The target is the bacterial enamine deaminase RidA.

Target sequence: MRASNGWRAPATRCRPTRRTAPPPSSGSSSMDRRTMPQSPDAPERMAGMVPGVRAGGFLFLSAIRGRDPATNRMPDDPYEQACQALRNLEAVLAASGATRRHVVKVTLYLHDLEARQAFHRAWMEFFPEDPPARLAVGVADANAAPGGNAHYVLDVIALAP

Starting binder sequence: GVEYLLPELLRMISPTAFQIIFNNFLDDYGEDPEIRKEIIEDFKEVAEELAEASKGDPELLAKFEAVIKNIEEAGQ

Structure prediction before any mutation:
Amino acid sequence: MRASNGWRAPATRCRPTRRTAPPPSSGSSSMDRRTMPQSPDAPERMAGMVPGVRAGGFLFLSAIRGRDPATNRMPDDPYEQACQALRNLEAVLAASGATRRHVVKVTLYLHDLEARQAFHRAWMEFFPEDPPARLAVGVADANAAPGGNAHYVLDVIALAP
Amino acid sequence: GVEYLLPELLRMISPTAFQIIFNNFLDDYGEDPEIRKEIIEDFKEVAEELAEASKGDPELLAKFEAVIKNIEEAGQ
Repeated sequence: MRASNGWRAPATRCRPTRRTAPPPSSGSSSMDRRTMPQSPDAPERMAGMVPGVRAGGFLFLSAIRGRDPATNRMPDDPYEQACQALRNLEAVLAASGATRRHVVKVTLYLHDLEARQAFHRAWMEFFPEDPPARLAVGVADANAAPGGNAHYVLDVIALAP
Repeated sequence: GVEYLLPELLRMISPTAFQIIFNNFLDDYGEDPEIRKEIIEDFKEVAEELAEASKGDPELLAKFEAVIKNIEEAGQ
């Protein structure tokens, strides 16, 4: 890894692996998108909310946060939480048939400056080329409830594949 | 037109995406006890249907059973 302008290439947790296309179905599951049985009454929302909307060739996603789905913990470290938020975004995009390359806009909500720098590191690793448009907005608290440790909320628009 | 993503996400049978969406709903609204209860009830019902649909794939079934356990623990 070569340095450029005193910058070192980071050890990365957010960098794309060589995953480019969805793998073909490798399981025996009959529930992949092309072979799924009819789902006549699948709910459009839960508790009055939706994880996202497809409209006009775009995906409009509801808030993406950095809670680790494997442990159900929110990482305390701002960089680790940023990486987890971006991995969570990737997982939701994949379940919608999209990849990080479909992302066109990210609005980042945050409340402290140290978190912003840590997010930028994770961002550069996740979007090493052709990044989406980005806006950072300061909020009084990135947590919906008192006592949380959230540093970030992501508001994401992507192309619908 | 406008199309809600949830039916599509449910058809994709992704335990990881399902857990992430559940966690996001709780993180956004789970402090209100009535909303928290509704989130837990709705997600558990759907997770049980997804687990039933996954009975032909033991690894997938085990992942949804873990999701159900996590949802139940969030209701404790």

Every structure and effect described here is computed, with outcomes resting on how a prediction rates the interface rather than on measurement.

## Trial 1: Leu6 and Glu31

Problem: The starting binder is the first template, the best design so far. Its Leu6, in helix 1, lies against target residues Pro43 through Met46 and Pro51, while loop residue Glu31 touches target Ala145. What follows from replacing leucine 6 with phenylalanine and glutamate 31 with lysine?

Solution: The variant ranks lower. Lys31 still touches target Ala145, but Phe6 contacts only Met46 and Val50, and the binder shifts. The ring may fit this target loop less well than leucine.

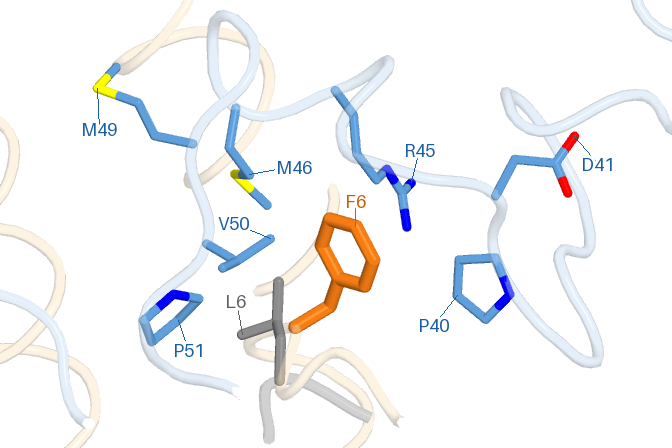
Leucine 6 to phenylalanine near target Met46 and Val50, with the template overlaid on the variant's pose, the old side chain gray, the new one orange and target residues blue. Dashes in these pictures mark polar contacts in a single prediction; the text counts only contacts that most of the models share.

## Trial 2: Ile13 and Asp27

Problem: Binder Ile13, in a loop, has no steady contact. Asp27, in helix 2, rests against target Arg65 and forms a salt bridge with Arg67. How do isoleucine 13 to methionine and aspartate 27 to valine fare?

Solution: They are predicted to weaken binding greatly. The binder moves, Met13 grazes target Ala95, and Val27 keeps only the Arg65 contact. Losing a negative charge beside two arginines may contribute.

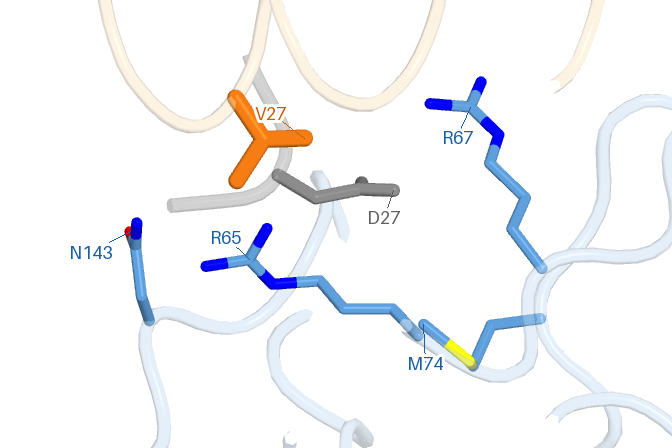
Aspartate 27 to valine beside target Arg65 and Arg67.

## Trial 3: Leu10 and Phe25

Problem: Binder Leu10, in helix 1, touches target Pro43. Phe25, in helix 2, covers target Met46, Met49, Val50 and Pro51. What do leucine 10 to lysine and phenylalanine 25 to methionine do?

Solution: This pair ranks lower. Lys10 finds no steady partner, and Met25 reaches only target Met49. A flexible chain probably covers this nonpolar patch less well than a broad ring, though either replacement could be responsible.

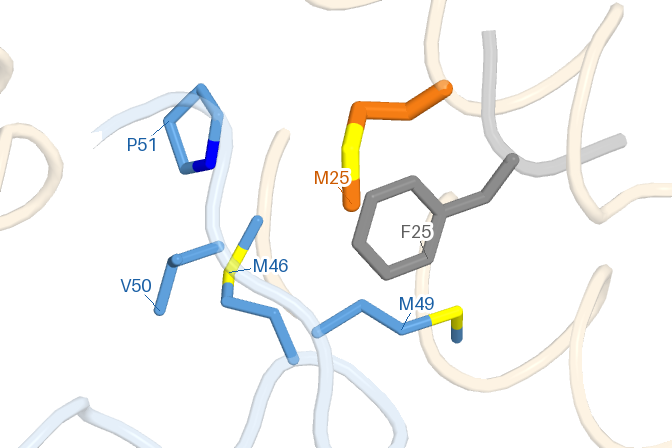
Phenylalanine 25 to methionine among target Met46, Met49, Val50 and Pro51.

## Trial 4: Tyr4 and Arg11

Problem: Binder Tyr4, in the opening loop, contacts target Glu44, Val50 and Val53. Arg11, in helix 1, only brushes target Met36. What is the effect of tyrosine 4 to alanine with arginine 11 to glutamate?

Solution: Binding is predicted to strengthen, and both replacements enter the template. Ala4 retains only target Glu44, and Glu11 grazes Arg34. Binder Asn24 gains a hydrogen bond to the target's Arg65 backbone, while binder Glu3 loses its salt bridge to Arg54. These mixed changes do not clearly explain the gain.

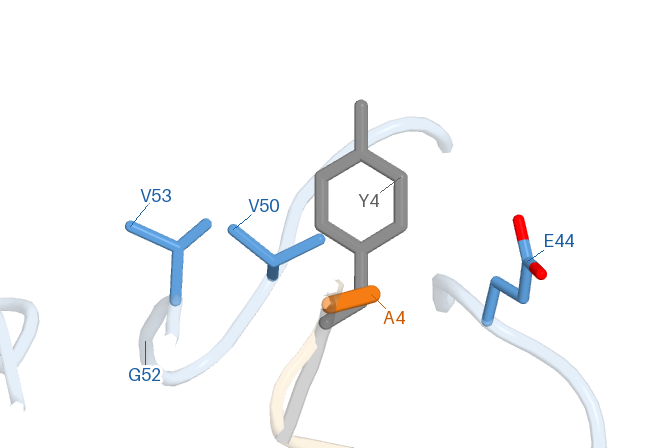
Tyrosine 4 to alanine near target Glu44, Val50 and Val53.

## Trial 5: Ile13, Asn23 and Val46

Problem: Binder Ile13 now touches target Arg34. Asn23, in helix 2, contacts target Arg67 and hydrogen-bonds to Asn72, while Val46, in helix 3, meets target Met46. What about isoleucine 13 to aspartate, asparagine 23 to aspartate and valine 46 to isoleucine?

Solution: The design ranks lower. Asp13 makes little contact, and Ile46 moves to target Pro43. Binder Asp23 and Gln19 both lack hydrogen bonds to target Asn72, suggesting that a neutral amide, which can donate as well as accept, suits position 23.

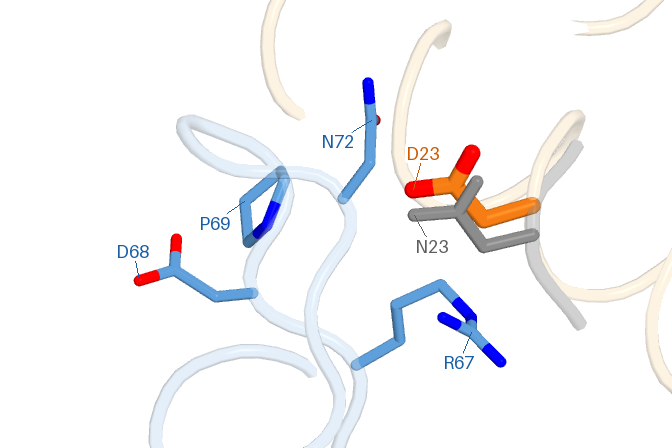
Asparagine 23 to aspartate near target Arg67 and Asn72.

## Trial 6: Ile20 and Asp27

Problem: In binder helix 2, Ile20 sits against target Pro69, Asn88 and Val92, and Asp27 pairs with Arg67. How does the template respond to isoleucine 20 to methionine and aspartate 27 to methionine?

Solution: Its rank falls far lower, and the binder cannot be placed reliably. Losing both a branched nonpolar anchor and a salt bridge is a plausible cause.

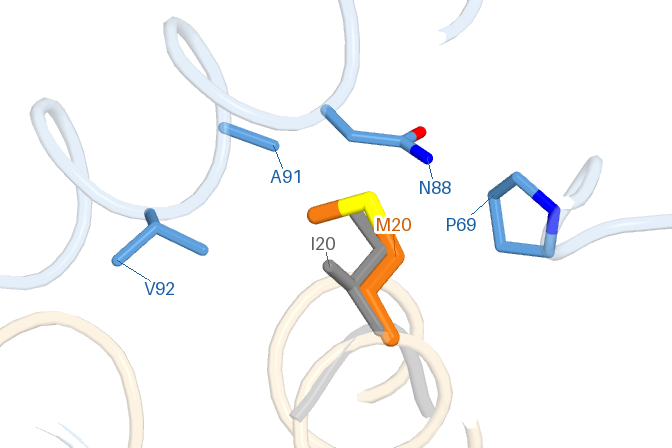
Isoleucine 20 to methionine, overlaid on the template's pose, near target Pro69, Asn88 and Val92.

## Trial 7: Ala4 and Asp27

Problem: Binder Ala4 touches target Glu44, and Asp27 lies by target Arg65 and Arg67. What comes of alanine 4 to arginine and aspartate 27 to glutamate?

Solution: A large weakening of binding is predicted. Arg4 meets target Val50, and Glu27 preserves the Arg67 salt bridge, yet the binder shifts and its Leu6 leaves target Glu44 and Arg45. Either arginine's bulk and charge or glutamate's extra length might disturb the fit.

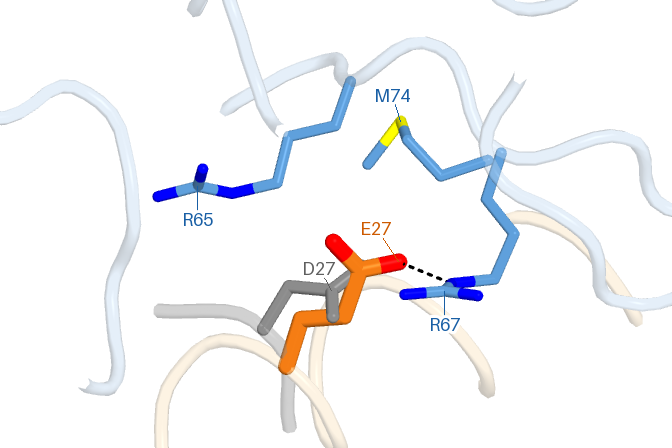
Aspartate 27 to glutamate beside target Arg65 and Arg67.

## Trial 8: Thr16, Asp27 and Asp28

Problem: Along binder helix 2, Thr16 touches target Pro69, while Asp27 and Asp28 form salt bridges with Arg67 and Arg65 respectively. What happens with threonine 16 to methionine, aspartate 27 to asparagine and aspartate 28 to glycine?

Solution: The variant ranks far lower, with no dependable binding arrangement. Both charges facing the target's arginines are gone, and glycine may also loosen the helix.

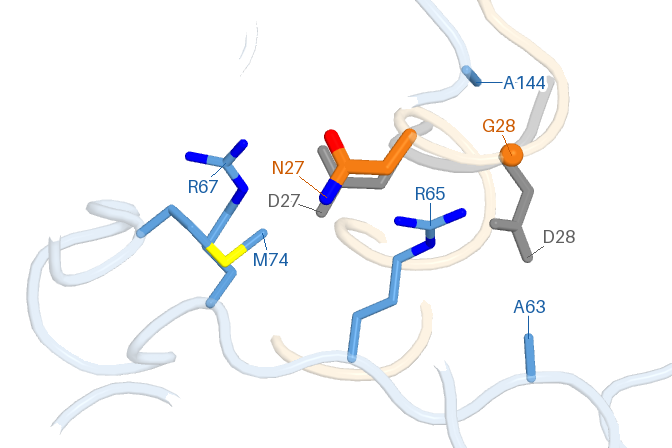
Aspartate 27 to asparagine and aspartate 28 to glycine, overlaid on the template's pose, near target Arg65 and Arg67.

## Trial 9: Glu3 and Asn24

Problem: Binder Glu3, in the opening loop, makes a backbone hydrogen bond with the target strand at Arg54. Asn24, in helix 2, hydrogen-bonds to the backbone of target Ala63 and Arg65. How do glutamate 3 to aspartate and asparagine 24 to arginine compare?

Solution: They are predicted to weaken binding sharply, leaving the binder's position uncertain. Arginine may be too long for the spot where asparagine meets the backbone, and it brings positive charge near target Arg65. Asp3 may share the blame.

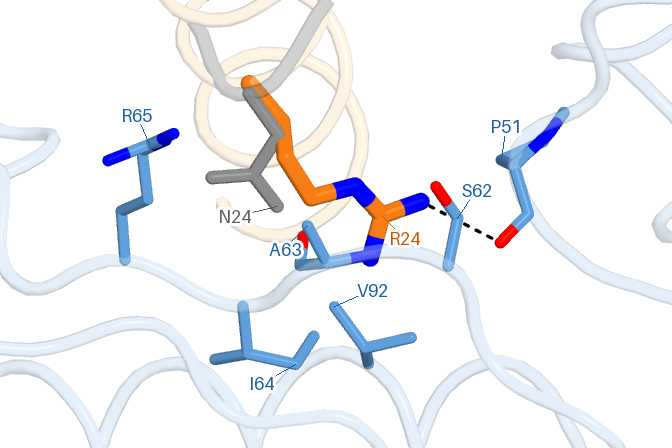
Asparagine 24 to arginine near target Ala63, Ile64 and Arg65.

## Trial 10: Tyr29 and Ile39

Problem: Binder Tyr29, in helix 2, and Ile39, in helix 3, both press on target Met49. What results from tyrosine 29 to asparagine and isoleucine 39 to valine?

Solution: The result ranks far lower. The binder shifts, Asn29 only skims target Met49 and Ala144, and Val39 contacts Ala47 instead. The smaller side chains probably leave the nonpolar Met49 poorly covered.

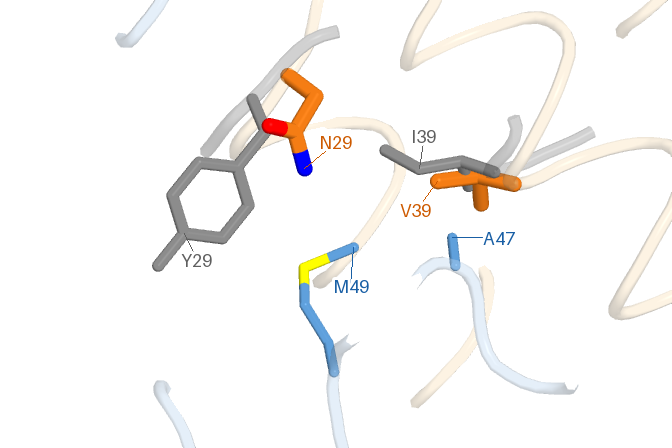
Tyrosine 29 to asparagine and isoleucine 39 to valine near target Ala47 and Met49.

## Trial 11: Glu8, Leu9 and Glu31

Problem: In binder helix 1, Glu8 forms a salt bridge with target Arg54, and Leu9 contacts Pro51, Ala95 and Ser96. Binder Glu31 touches target Ala145. What do glutamate 8 to glutamine, leucine 9 to valine and glutamate 31 to valine bring?

Solution: Predicted binding weakens greatly. The binder moves, and none of the new residues holds a steady contact. Valine may be too short to span the gap between target Pro51 and Ala95, though its effect is not isolated.

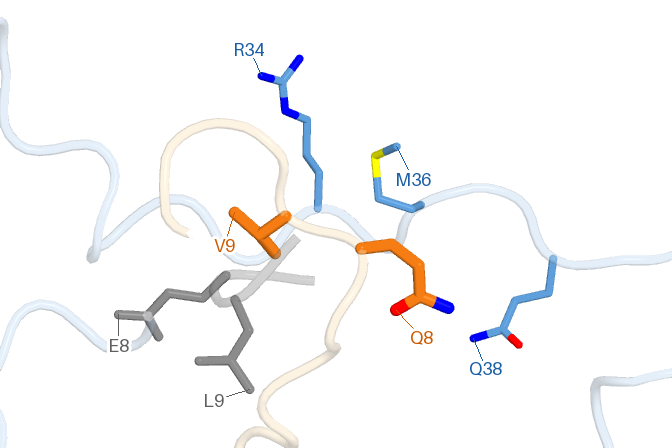
Glutamate 8 to glutamine and leucine 9 to valine, with the template overlaid on the variant's pose, near target Arg34, Met36 and Gln38.

## Trial 12: Thr16, Asp27 and Asp42

Problem: Binder Thr16 touches target Pro69, and Asp27 pairs with Arg67. Asp42, in helix 3, contacts target Met46 and hydrogen-bonds to the Ala47 backbone. What follows threonine 16 to valine, aspartate 27 to glutamate and aspartate 42 to glutamate?

Solution: The trio ranks far lower. Val16 keeps target Pro69, Glu27 bridges Arg65 and Arg67, and Glu42 trades its backbone hydrogen bond for a salt bridge with Arg45. The binder shifts, so the longer acids may reach their partners at the expense of the overall fit.

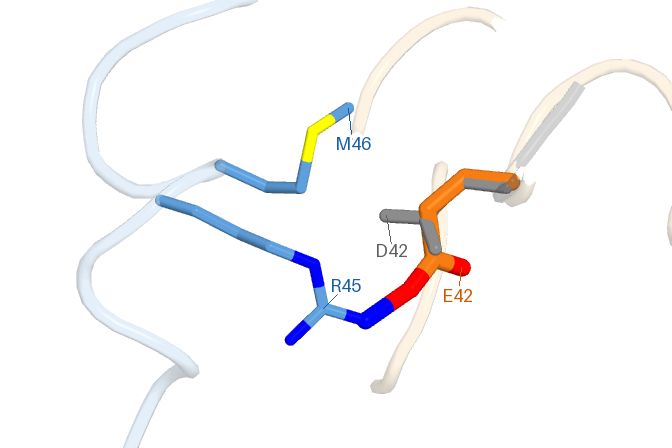
Aspartate 42 to glutamate, with the template overlaid on the variant's pose, near target Arg45 and Met46.

## Trial 13: Leu5, Ile20 and Glu31

Problem: Binder Leu5, in helix 1, shares a backbone hydrogen bond with target Gly52 and also touches Val53 and Ser96. Binder Ile20 contacts target Pro69, Asn88 and Val92, and Glu31 meets Ala145. How do leucine 5 to serine, isoleucine 20 to phenylalanine and glutamate 31 to arginine fare?

Solution: They are predicted to weaken binding severely, and no trustworthy placement emerges. Serine gives up nonpolar surface, while phenylalanine may crowd a site that, as trial 6 also suggests, suits isoleucine's shape.

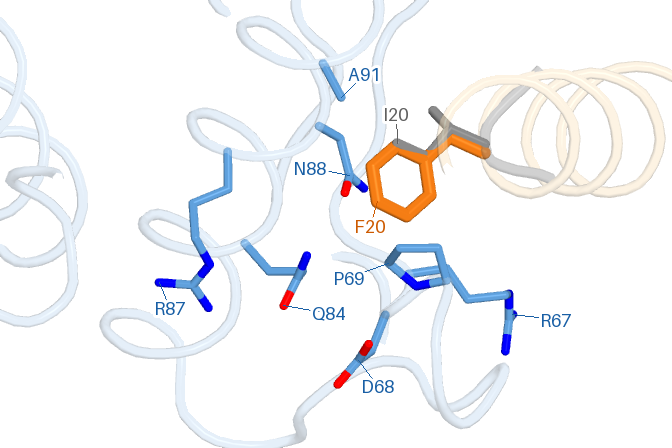
Isoleucine 20 to phenylalanine, overlaid on the template's pose, near target Pro69, Asn88 and Ala91.

## Trial 14: Ala4, Glu8 and Glu41

Problem: Binder Ala4 touches target Glu44, Glu8 pairs with target Arg54, and Glu41, in helix 3, has no steady partner. What is the effect of alanine 4 to tyrosine, glutamate 8 to isoleucine and glutamate 41 to lysine?

Solution: The design ranks higher and becomes the template. Tyr4 recovers target Val50 and Val53, while Ile8 and Lys41 make only glancing contacts. Binder Glu3 takes over the salt bridge to target Arg54, which may make Glu8 dispensable. Since trial 4 improves while removing Tyr4, tyrosine cannot simply take the credit.

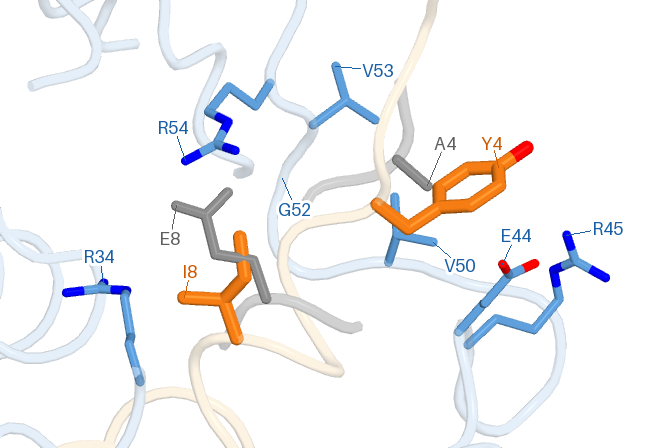
Alanine 4 to tyrosine and glutamate 8 to isoleucine near target Val50, Val53 and Arg54.

## Trial 15: Glu3 and Leu60

Problem: Binder Glu3 now holds target Arg54 through both backbone and side chain. Leu60, in helix 4, only brushes target Cys14. What happens with glutamate 3 to isoleucine and leucine 60 to serine?

Solution: Predicted binding is far weaker. The binder shifts, Ile3 merely grazes target Ser39, and Ser60 has no steady contact. With Glu8 already gone, removing the remaining acidic partner of target Arg54 may be costly. Serine could also unsettle the binder's fold.

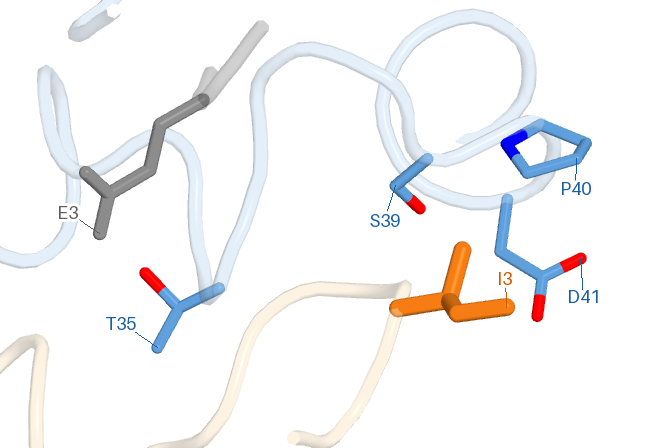
Glutamate 3 to isoleucine, with the template overlaid on the variant's pose, near target Ser39 and Pro40.

## Trial 16: Glu3 and Asn70

Problem: Binder Glu3 pairs with target Arg54, while Asn70, in helix 4, lightly touches target Asn72. What do glutamate 3 to alanine and asparagine 70 to leucine do?

Solution: This variant ranks far lower and has no reliable placement. Aspartate, isoleucine and alanine at binder position 3 all accompany large losses, suggesting that both length and charge matter, although none is tested alone.

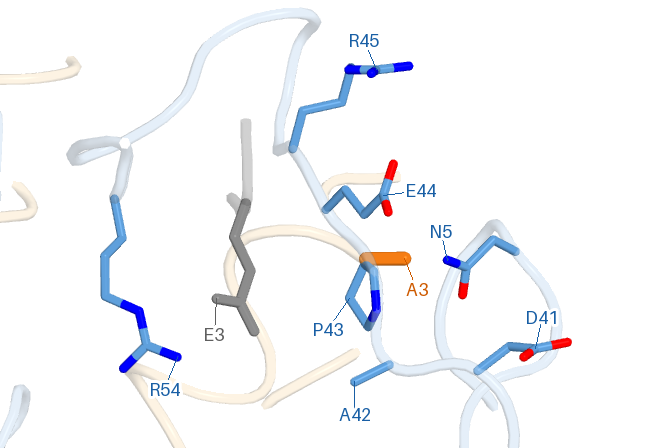
Glutamate 3 to alanine, overlaid on the template's pose, near target Glu44 and Arg54.

## Trial 17: Met12 and Asp28

Problem: Binder Met12, in helix 1, touches target Ala95, and Asp28 forms a salt bridge with target Arg65. How do methionine 12 to serine and aspartate 28 to serine compare?

Solution: They are predicted to strengthen binding, and both join the template. Ser12 keeps target Ala95, Ser28 hydrogen-bonds to Arg65, and binder Ile8 settles against target Ser96. Small polar side chains appear sufficient here. Unlike glycine in trial 8, serine 28 retains a group that can bond to arginine.

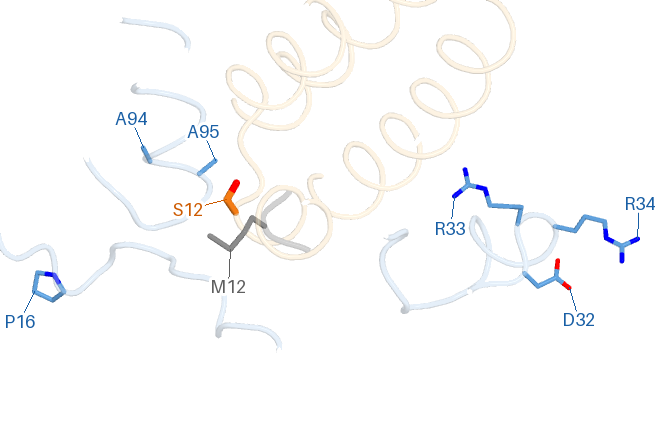
Methionine 12 to serine near target Arg33 and Ala95.

## Trial 18: Glu31 and Asp42

Problem: Binder Glu31 now touches target Ala144, while Asp42 contacts target Met46 and bonds to the Ala47 backbone. What comes of glutamate 31 to valine and aspartate 42 to phenylalanine?

Solution: The pair ranks far lower. The binder shifts, Val31 meets target Ala145, and Phe42 lies against target Ala42 and Met46. As in trial 12, the backbone hydrogen bond disappears, which may help explain both losses.

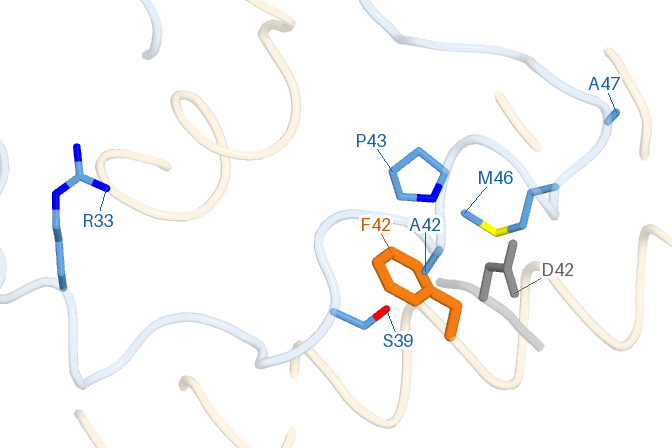
Aspartate 42 to phenylalanine near target Ala42, Met46 and Ala47.

## The final design

The template from trial 17 is the overall best, ranking far higher than the start with a confidently predicted interface. It carries glutamate 8 to isoleucine, arginine 11 to glutamate, methionine 12 to serine, aspartate 28 to serine and glutamate 41 to lysine.

Final sequence: GVEYLLPILLESISPTAFQIIFNNFLDSYGEDPEIRKEIIKDFKEVAEELAEASKGDPELLAKFEAVIKNIEEAGQ

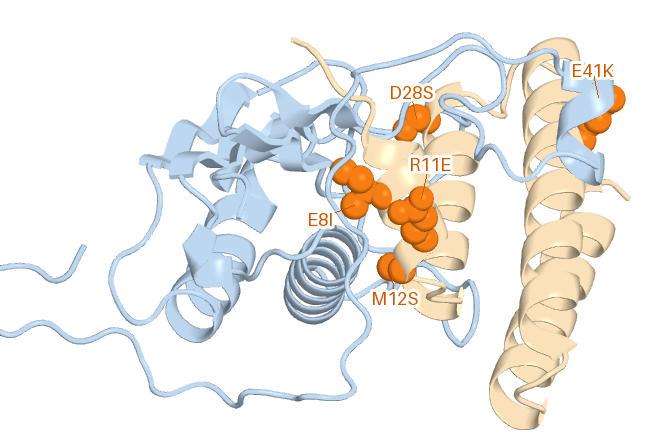
The final complex, with the target pale blue, the binder pale orange and side chains that differ from the start as orange spheres.

## What the target wants

Because every trial combines replacements, preferences at single positions remain inferences. The predictions favor nonpolar coverage of the target's Pro43 to Pro51 loop by binder Leu6, Leu9, Leu10, Phe25, Tyr29 and Ile39. They also favor Leu5 by target Gly52 and branched Ile20 between target Pro69 and Val92.

The favored polar contacts pair binder Glu3 with target Arg54, Asn23 with Asn72, and Asp27 with Arg67. Short polar side chains, binder Asn24 and Asp42, suit the target's exposed backbone. Serine serves at binder positions 12 and 28, and position 8 needs no charge while Glu3 engages target Arg54.

The predictions disfavor shrinking or reshaping the nonpolar anchors, replacing binder Glu3, and lengthening or neutralizing Asp27 and Asp42. Extra salt bridges do not appear to compensate for a disturbed fit.